Target, a PKD domain-containing protein from a Candidatus Acetothermia bacterium: MRACLLWVFLGFWALGATLQCSSFTPRPGETVTLTVEGAPAGASFRWDLDGDGRFELSTLEPHATVSVPAGLRVVRVEVVAAGRTELLAAAIVADPCLGAVRTLVPEGTTFLVQVAVQSKVPVIAPGFVEEIPKGFALEVVAEGGAFWRRAEKLEVIWPLVLDPGMTLVFSYRLYPPAGSTFQLSGLVSGYVEGRRVEVPIAGFFQP

Starting antibody Fv: VH: EVQLVESGGGLVKPGGSLKLSCTASGFTISDYFMSWVRQTPEKRLEWVAFINPGGNNKYYPDTVKGRFTISRDNAENTLYLQMSSLKSEDTAIYYCARFSQSKSSYWGLGTTLTVSS VL: DIQMTQSPSSLSASLGGRVTITCKASQDVYEYVAWYQHKPGKGPRLLIHYADELQPGIPSRFSGSGSGRDYSFSISNLEPEDVATYYCLQYKYGPSFGAGTKLELK

Backbone model:
Amino acid sequence: MRACLLWVFLGFWALGATLQCSSFTPRPGETVTLTVEGAPAGASFRWDLDGDGRFELSTLEPHATVSVPAGLRVVRVEVVAAGRTELLAAAIVADPCLGAVRTLVPEGTTFLVQVAVQSKVPVIAPGFVEEIPKGFALEVVAEGGAFWRRAEKLEVIWPLVLDPGMTLVFSYRLYPPAGSTFQLSGLVSGYVEGRRVEVPIAGFFQP
Amino acid sequence: EVQLVESGGGLVKPGGSLKLSCTASGFTISDYFMSWVRQTPEKRLEWVAFINPGGNNKYYPDTVKGRFTISRDNAENTLYLQMSSLKSEDTAIYYCARFSQSKSSYWGLGTTLTVSS
Amino acid sequence: DIQMTQSPSSLSASLGGRVTITCKASQDVYEYVAWYQHKPGKGPRLLIHYADELQPGIPSRFSGSGSGRDYSFSISNLEPEDVATYYCLQYKYGPSFGAGTKLELK
Repeated sequence: MRACLLWVFLGFWALGATLQCSSFTPRPGETVTLTVEGAPAGASFRWDLDGDGRFELSTLEPHATVSVPAGLRVVRVEVVAAGRTELLAAAIVADPCLGAVRTLVPEGTTFLVQVAVQSKVPVIAPGFVEEIPKGFALEVVAEGGAFWRRAEKLEVIWPLVLDPGMTLVFSYRLYPPAGSTFQLSGLVSGYVEGRRVEVPIAGFFQP
Repeated sequence: EVQLVESGGGLVKPGGSLKLSCTASGFTISDYFMSWVRQTPEKRLEWVAFINPGGNNKYYPDTVKGRFTISRDNAENTLYLQMSSLKSEDTAIYYCARFSQSKSSYWGLGTTLTVSS
Repeated sequence: DIQMTQSPSSLSASLGGRVTITCKASQDVYEYVAWYQHKPGKGPRLLIHYADELQPGIPSRFSGSGSGRDYSFSISNLEPEDVATYYCLQYKYGPSFGAGTKLELK
């Protein structure tokens, strides 16, 4: 079973702590477990689980649980150790039909980006669109059986039916201009019984 | 040279079963999405199955779901299609295909399945 | 299910000439259309995707265009190697092929 991959973008935060989730794409109302990996010894944790900007839950354990209604929830945690605070964030997207998780792996000045798509019902013509910031170059690394094109946006579609239990993966390398900060935004989509489903891509979120 | 050679076609009665094979040479299938596509007697092309490089993700249209199983043996460089509960509508030439947008796609010469009483 | 109505079912043209094949989708497919060549004795070959984007290694005398429900595929400067059956594919709503167009030379 693929655990939520721990490819959270770390930037220059030196300690390497990451925010994991039992699922970044739960069904609405499902409880997920958030876990901070790689925290310093003696750390404590302040959580914003409802996305309101308030860190009202404090724990000594590097875990918390949350139930997310349909839609996007950004969760945040402050990792507090030895007078230092590190902020971590992730996007959880709850939908009854379709989900995608974006992960980023730094490779010096570039990033390997992976988008993994799964469904909870049969989905026809699953695909996604990524908004690529202007001036960023992009190289497809693994097309995963998709058709794709890049103009202003990266557009990816699989000419198949995606069933529950199966996964589709598309990987690209992103080349930001030196010194850039950025956020990726995109939507995963497909057709369920003739109806279009479209939801944000979960996972990586710039804190 | 890249080649895909299908085999195992033949005459089968309705309700029967048959397993098709496709052996690749000139490349290793382990790096590619592989597919089966069929051409009906009316000359229509229909996709039948896809399988990812690892073999753990498989994709089918409703017309064959539950009756056909795609599989791969990467060590033998071979793709399979196990077909069961065959219907006369399954009569076709079955092609093995290597699918890729950024690289050349290749299809085999096909193997013929006839489902007839 | 999306039907792709491909026309004509067959055509005959002279070397060096130009032919055009059309596909009409039963609803908007938003340029998610591919074109395949199927030569006698060989398997099908992808030529064009996203309505107008040539695959690497495919000669520029092959072209595609269209939007909405209406898509066209053309071959200019016809060569003997172009004798084949050509198929459109829509992949917006789950894949479906056109019925094919058989091209012969005069």

The site combines target strand residues, including Phe147, Trp148, Arg149, Glu155, Ile157, Leu168 and Tyr191, with loops at Ile124–Ala125, Glu143–Ala146 and Pro159–Thr167. Numbering is sequential along each chain; antibody residues are labelled VH or VL, and unlabelled residues belong to the target. All structures and effects on binding are computed rather than measured. Each step is made on, and compared with, the running best, initially the starting Fv.

## Step 1: VL Tyr91

The first swap puts phenylalanine in place of VL Tyr91, which lies against Phe147, Ile157 and Pro159 from CDR-L3. Predicted affinity is much lower. The ring keeps the same neighbors, but VH Trp47 loses Leu160, and VH Asn57 and VH Tyr59 both lose Thr167. The local contacts do not explain why removing the hydroxyl costs so much.

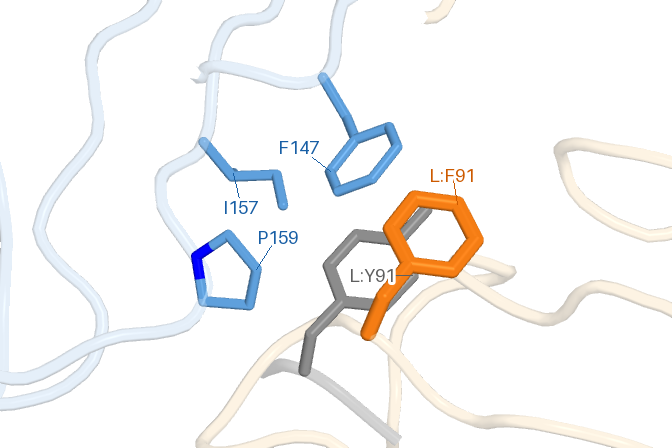
Phenylalanine in place of VL Tyr91 beside Phe147, Ile157 and Pro159, with the old side chain gray, the new one orange and target residues blue. Each close-up shows one of several predicted models, with close polar atoms joined by dashes; the text follows the consensus of the predictions, so the two can differ.

## Step 2: VH Asn57

In CDR-H2, VH Asn57 touches Met166 and Thr167 and hydrogen-bonds to the Thr167 backbone. With threonine in its place, predicted affinity falls steeply. No reliable binding mode emerges. The shorter, branched side chain may be unable to reach the backbone as the amide does.

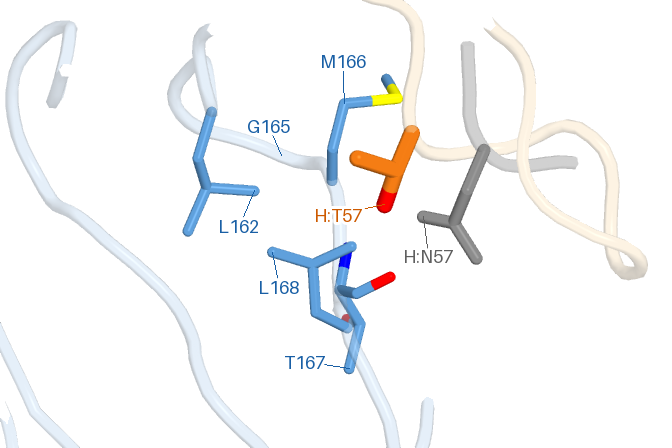
Threonine in place of VH Asn57, overlaid on the earlier pose near Met166 and Thr167.

## Step 3: VH Tyr59

Serine goes in place of VH Tyr59, a CDR-H2 residue that rests on Leu160 and Leu168 and also hydrogen-bonds to the Thr167 backbone. The swap is computed to be strongly unfavorable, and the antibody's placement becomes uncertain. Serine retains a hydroxyl but probably lacks both the reach to use it and the surface to cover the leucines.

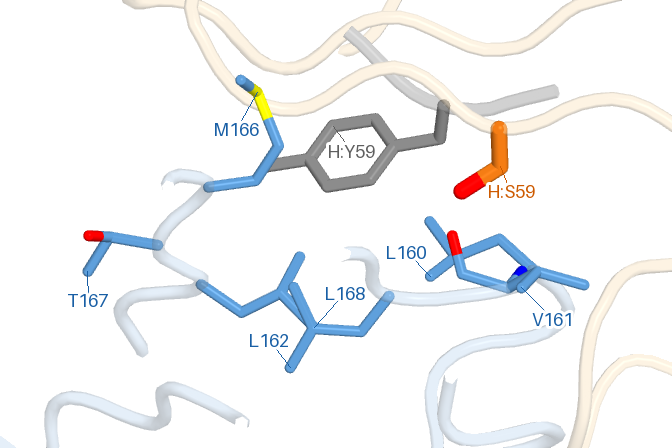
Serine in place of VH Tyr59, overlaid on the earlier pose near Leu160, Thr167 and Leu168.

## Step 4: VL Tyr93

This step tries glutamate in place of VL Tyr93, which sits against Tyr191 from CDR-L3. Predicted affinity is far lower. The antibody shifts, the glutamate finds no consistent partner, and VH Asn57 no longer packs against Thr167. VL Lys92 also moves away from the like-charged Arg196, but any relief seems outweighed by losing the aromatic contact.

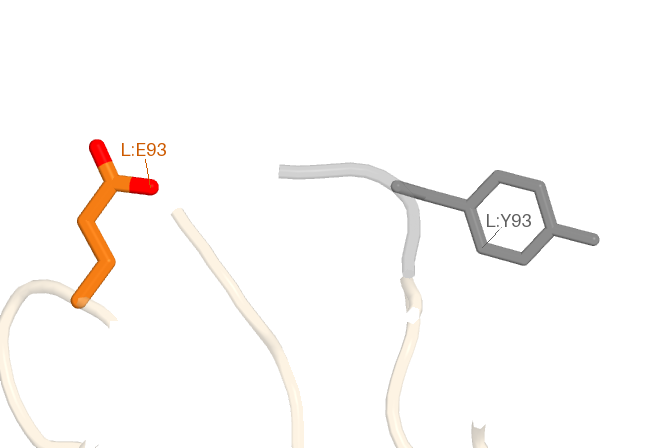
Glutamate in place of VL Tyr93, with the earlier antibody overlaid on the variant's pose and no target residue drawn.

## Step 5: VL Pro95

VL Pro95, in CDR-L3, meets the target's Pro159. With valine in its place, predicted affinity rises, and this design becomes the running best. Valine preserves the Pro159 contact, while VH Lys65 now packs against its salt-bridge partner, Asp163. Releasing the proline's backbone constraint while staying nonpolar may let the loop settle better, although the contacts change too little to establish this.

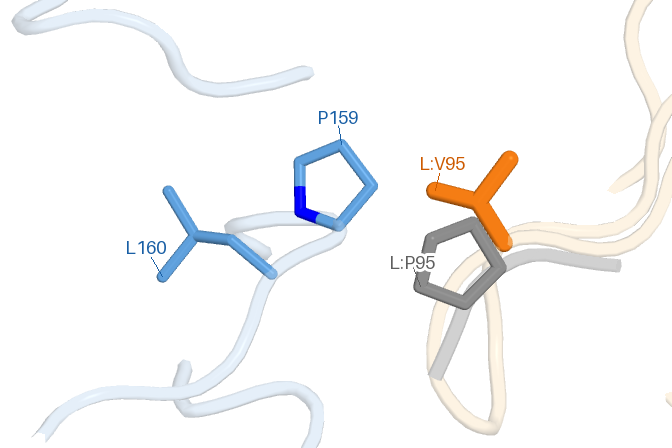
Valine in place of VL Pro95 beside Pro159 and Leu160.

## Step 6: VH Phe99

Lysine is tried in place of VH Phe99, whose ring covers Gly145 and Phe147 from CDR-H3. Predicted affinity falls sharply, and the complex cannot be modelled with confidence. A flexible, charged chain is probably a poor substitute for a flat ring against this uncharged patch.

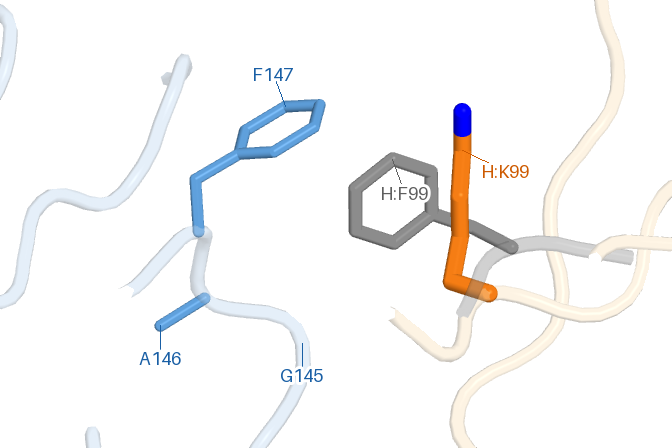
Lysine in place of VH Phe99 beside Gly145, Ala146 and Phe147.

## Step 7: VH Phe33

The next swap is tryptophan in place of VH Phe33, the CDR-H1 residue lying over Gly144 and Gly145. It is computed to be highly unfavorable. Tryptophan keeps both glycines, hydrogen-bonds to the Gly144 backbone and reaches Leu168, and VH Tyr59 picks up Met166. However, VH Tyr59 loses its hydrogen bond to Thr167, VH Asn57 its packing there, and VH Lys65 its packing with Asp163. The larger ring may gain its contacts by disturbing those of its neighbors.

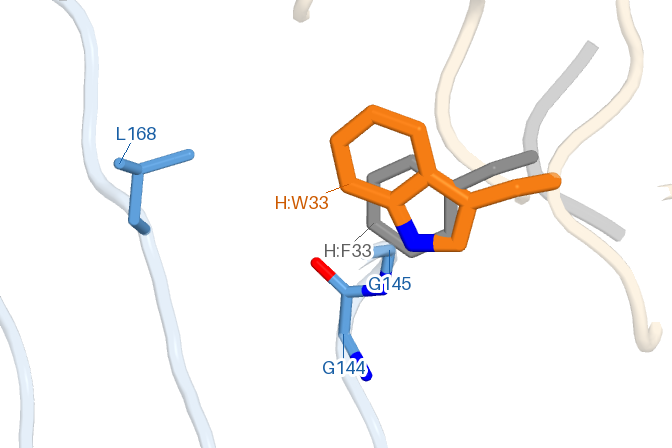
Tryptophan in place of VH Phe33 beside Gly144, Gly145 and Leu168.

## Step 8: VL Tyr32

In the running best, VL Tyr32 of CDR-L1 hydrogen-bonds to Glu155 and leans on Ile157. Arginine in its place gives a much lower predicted affinity. It still touches Ile157, but loses the Glu155 bond and lies close to Arg149, and several VH contacts with the Leu162–Thr167 stretch disappear. Repulsion between the arginines is a plausible cause, despite the nearby acid.

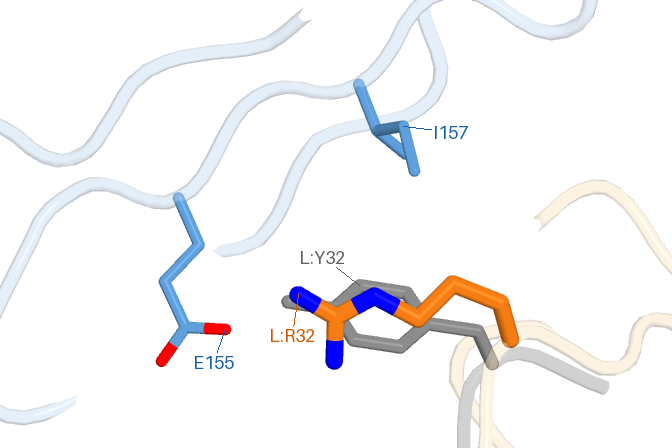
Arginine in place of VL Tyr32 beside Glu155 and Ile157.

## Step 9: VL Val95

Glutamate goes in place of VL Val95, the residue introduced in step 5, which contacts Pro159. Predicted affinity falls by a wide margin, leaving no dependable pose. Proline and valine both offer a compact nonpolar surface here, whereas a carboxylate would probably shed water without finding a compensating partner.

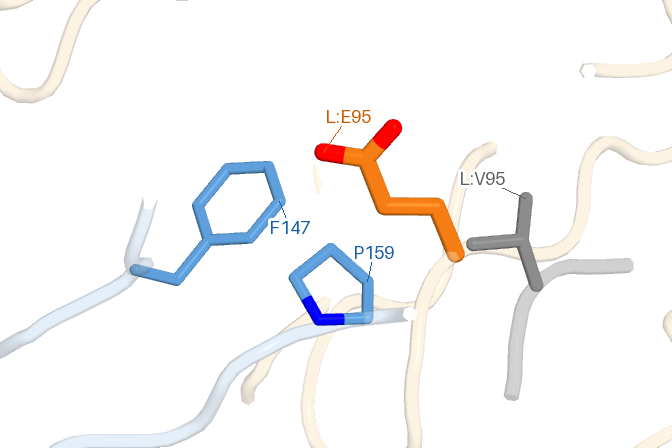
Glutamate in place of VL Val95, overlaid on the earlier pose near Phe147 and Pro159.

## Step 10: VH Phe99

This swap puts leucine in place of VH Phe99, opposite Gly145 and Phe147. The change is computed to be very unfavorable, and the docking is uncertain. Since uncharged leucine fares poorly too, charge alone is unlikely to explain the lysine result. The position appears to need the size or flatness of the ring.

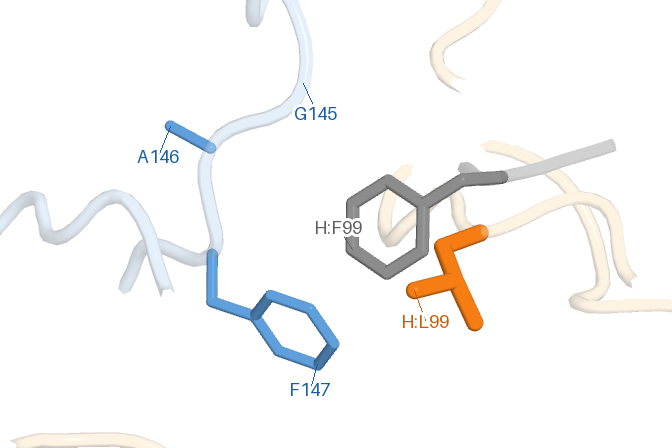
Leucine in place of VH Phe99 beside Gly145, Ala146 and Phe147.

## Step 11: VL Tyr50

VL Tyr50 of CDR-L2 lies along Trp148 and Arg149. With proline in its place, predicted affinity is far lower, and no trustworthy arrangement of the complex is found. Proline removes a broad aromatic surface and restricts the loop backbone; either could be responsible.

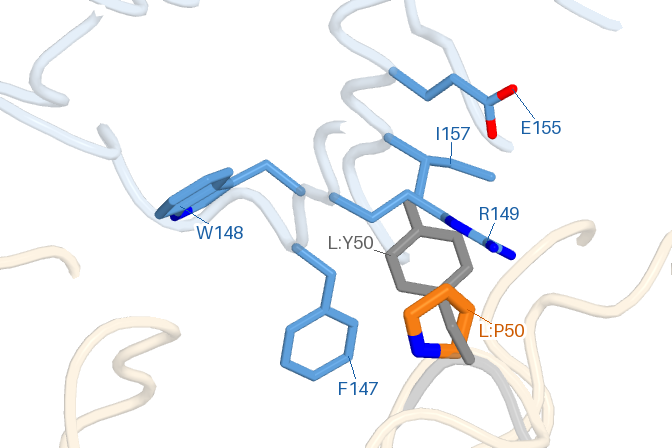
Proline in place of VL Tyr50 near Phe147, Trp148, Arg149, Glu155 and Ile157.

## Step 12: VL Tyr91

Tryptophan is tried in place of VL Tyr91, which at this stage touches Phe147 and Ile157. Predicted affinity falls heavily, and the binding mode is unresolved. The indole may be too bulky, but the phenylalanine result suggests more broadly that aromatic character alone is insufficient here.

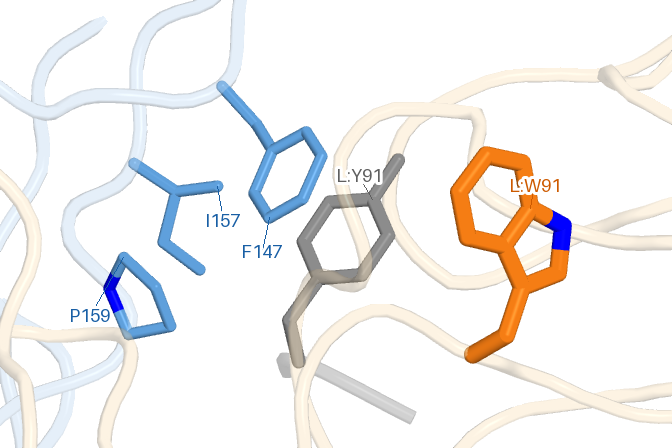
Tryptophan in place of VL Tyr91, overlaid on the earlier pose near Phe147, Ile157 and Pro159.

## Step 13: VL Gly94

VL Gly94, in CDR-L3, only grazes Ile124, Ala125 and Pro159. With valine in its place, predicted affinity is much higher, and the swap joins VL Val95 in the running best. The new side chain packs against Ile124, and VL Val95 gains a backbone-to-backbone hydrogen bond with Pro159. Meanwhile, VL His49, VL Tyr50 and VL Glu53 give up packing with Phe147, Trp148 and Arg149, respectively. Filling a nonpolar gap, and perhaps stiffening the loop, seems to outweigh those losses.

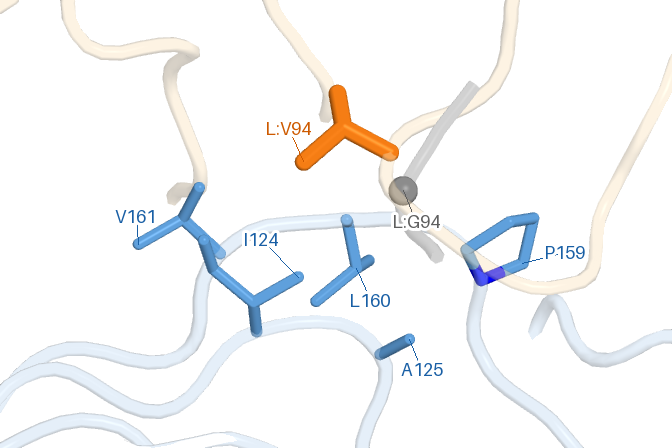
Valine in place of VL Gly94 near Ile124, Ala125 and Pro159.

## Step 14: VL Tyr91

Methionine now goes in place of VL Tyr91, which contacts Phe147, Ile157 and Pro159. The swap is computed to be strongly unfavorable and yields no convincing pose. Taken with phenylalanine and tryptophan, this suggests that the position depends on tyrosine's particular shape and hydroxyl, though no hydrogen bond to the target accounts for the preference.

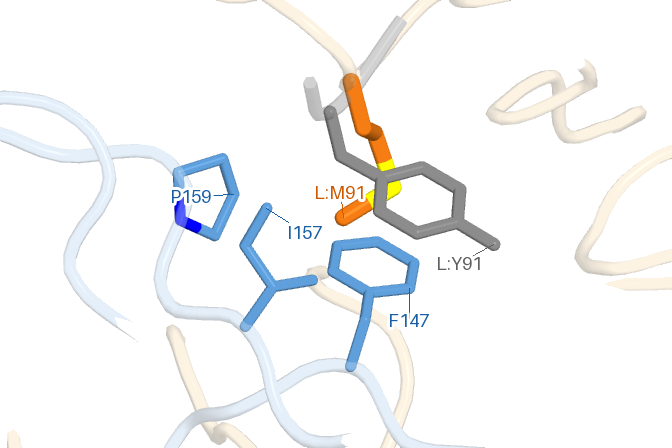
Methionine in place of VL Tyr91, overlaid on the earlier pose near Phe147, Ile157 and Pro159.

## Step 15: VH Ser102

This step puts threonine in place of VH Ser102, a CDR-H3 residue that hydrogen-bonds to Glu143 through both backbone and side chain. Predicted affinity is essentially unchanged, and the running best keeps serine. Threonine preserves this bonding and adds packing against Glu143, while VL Lys92 loses its packing with Tyr191. The shared hydroxyl probably matters more than the extra methyl.

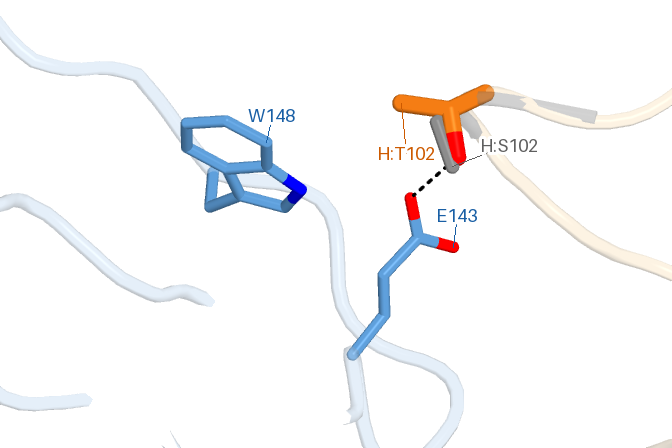
Threonine in place of VH Ser102 beside Glu143 and Trp148.

## Step 16: VH Tyr59

Isoleucine goes in place of VH Tyr59, which now spans Leu160, Leu162 and Leu168 while hydrogen-bonding to the Thr167 backbone. Predicted affinity is much lower. Isoleucine retains only Leu160; elsewhere, VL Val94 gains Leu160 and VH Phe50 loses Gly145. Serine offers a hydroxyl and isoleucine a nonpolar surface, but the site seems to need both, with tyrosine's reach.

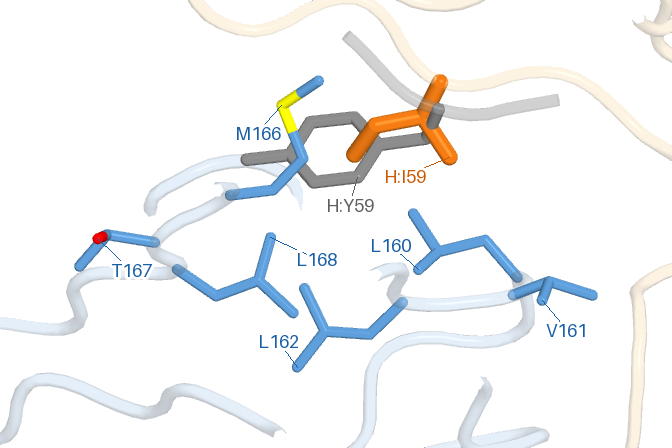
Isoleucine in place of VH Tyr59 near Leu160, Leu162, Thr167 and Leu168.

## Design and target preferences

The best design overall comes from step 13, with valine in place of both VL Gly94 and VL Pro95. Its interface is modelled with confidence, and its predicted affinity is far higher than that of the starting Fv.

Final sequence: VH: EVQLVESGGGLVKPGGSLKLSCTASGFTISDYFMSWVRQTPEKRLEWVAFINPGGNNKYYPDTVKGRFTISRDNAENTLYLQMSSLKSEDTAIYYCARFSQSKSSYWGLGTTLTVSS VL: DIQMTQSPSSLSASLGGRVTITCKASQDVYEYVAWYQHKPGKGPRLLIHYADELQPGIPSRFSGSGSGRDYSFSISNLEPEDVATYYCLQYKYVVSFGAGTKLELK

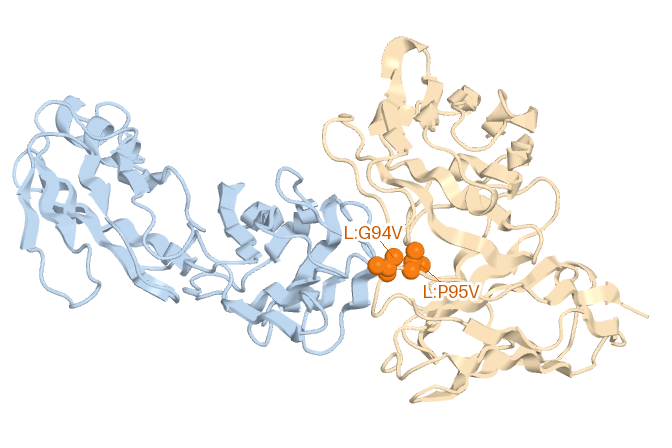
The final complex, with the target pale blue, the antibody pale orange and side chains that differ from the start shown as orange spheres.

The predictions favor compact nonpolar side chains at VL 94 and VL 95, where valines meet Ile124 and Pro159, within a frame of well-fitted aromatics. These are phenylalanine at VH 33 and VH 99 over Gly144, Gly145 and Phe147; tyrosine at VH 59 across the leucine patch; and tyrosines at VL 32, VL 50, VL 91 and VL 93, facing Glu155, Arg149, the Phe147–Ile157–Pro159 surface and Tyr191, respectively. Polar anchoring is best served by asparagine at VH 57 and the VH Tyr59 hydroxyl at the Thr167 backbone, and by serine or threonine at VH 102 beside Glu143. The modelled salt bridges from VH Lys65 to Asp163 and from VL Glu53 to Arg149 remain untested.

The predictions argue against charges facing the nonpolar patches, arginine at VL 32 near Arg149, proline at VL 50, and enlarging or removing the fitted rings. At VL 91, they disfavor even the loss of the hydroxyl.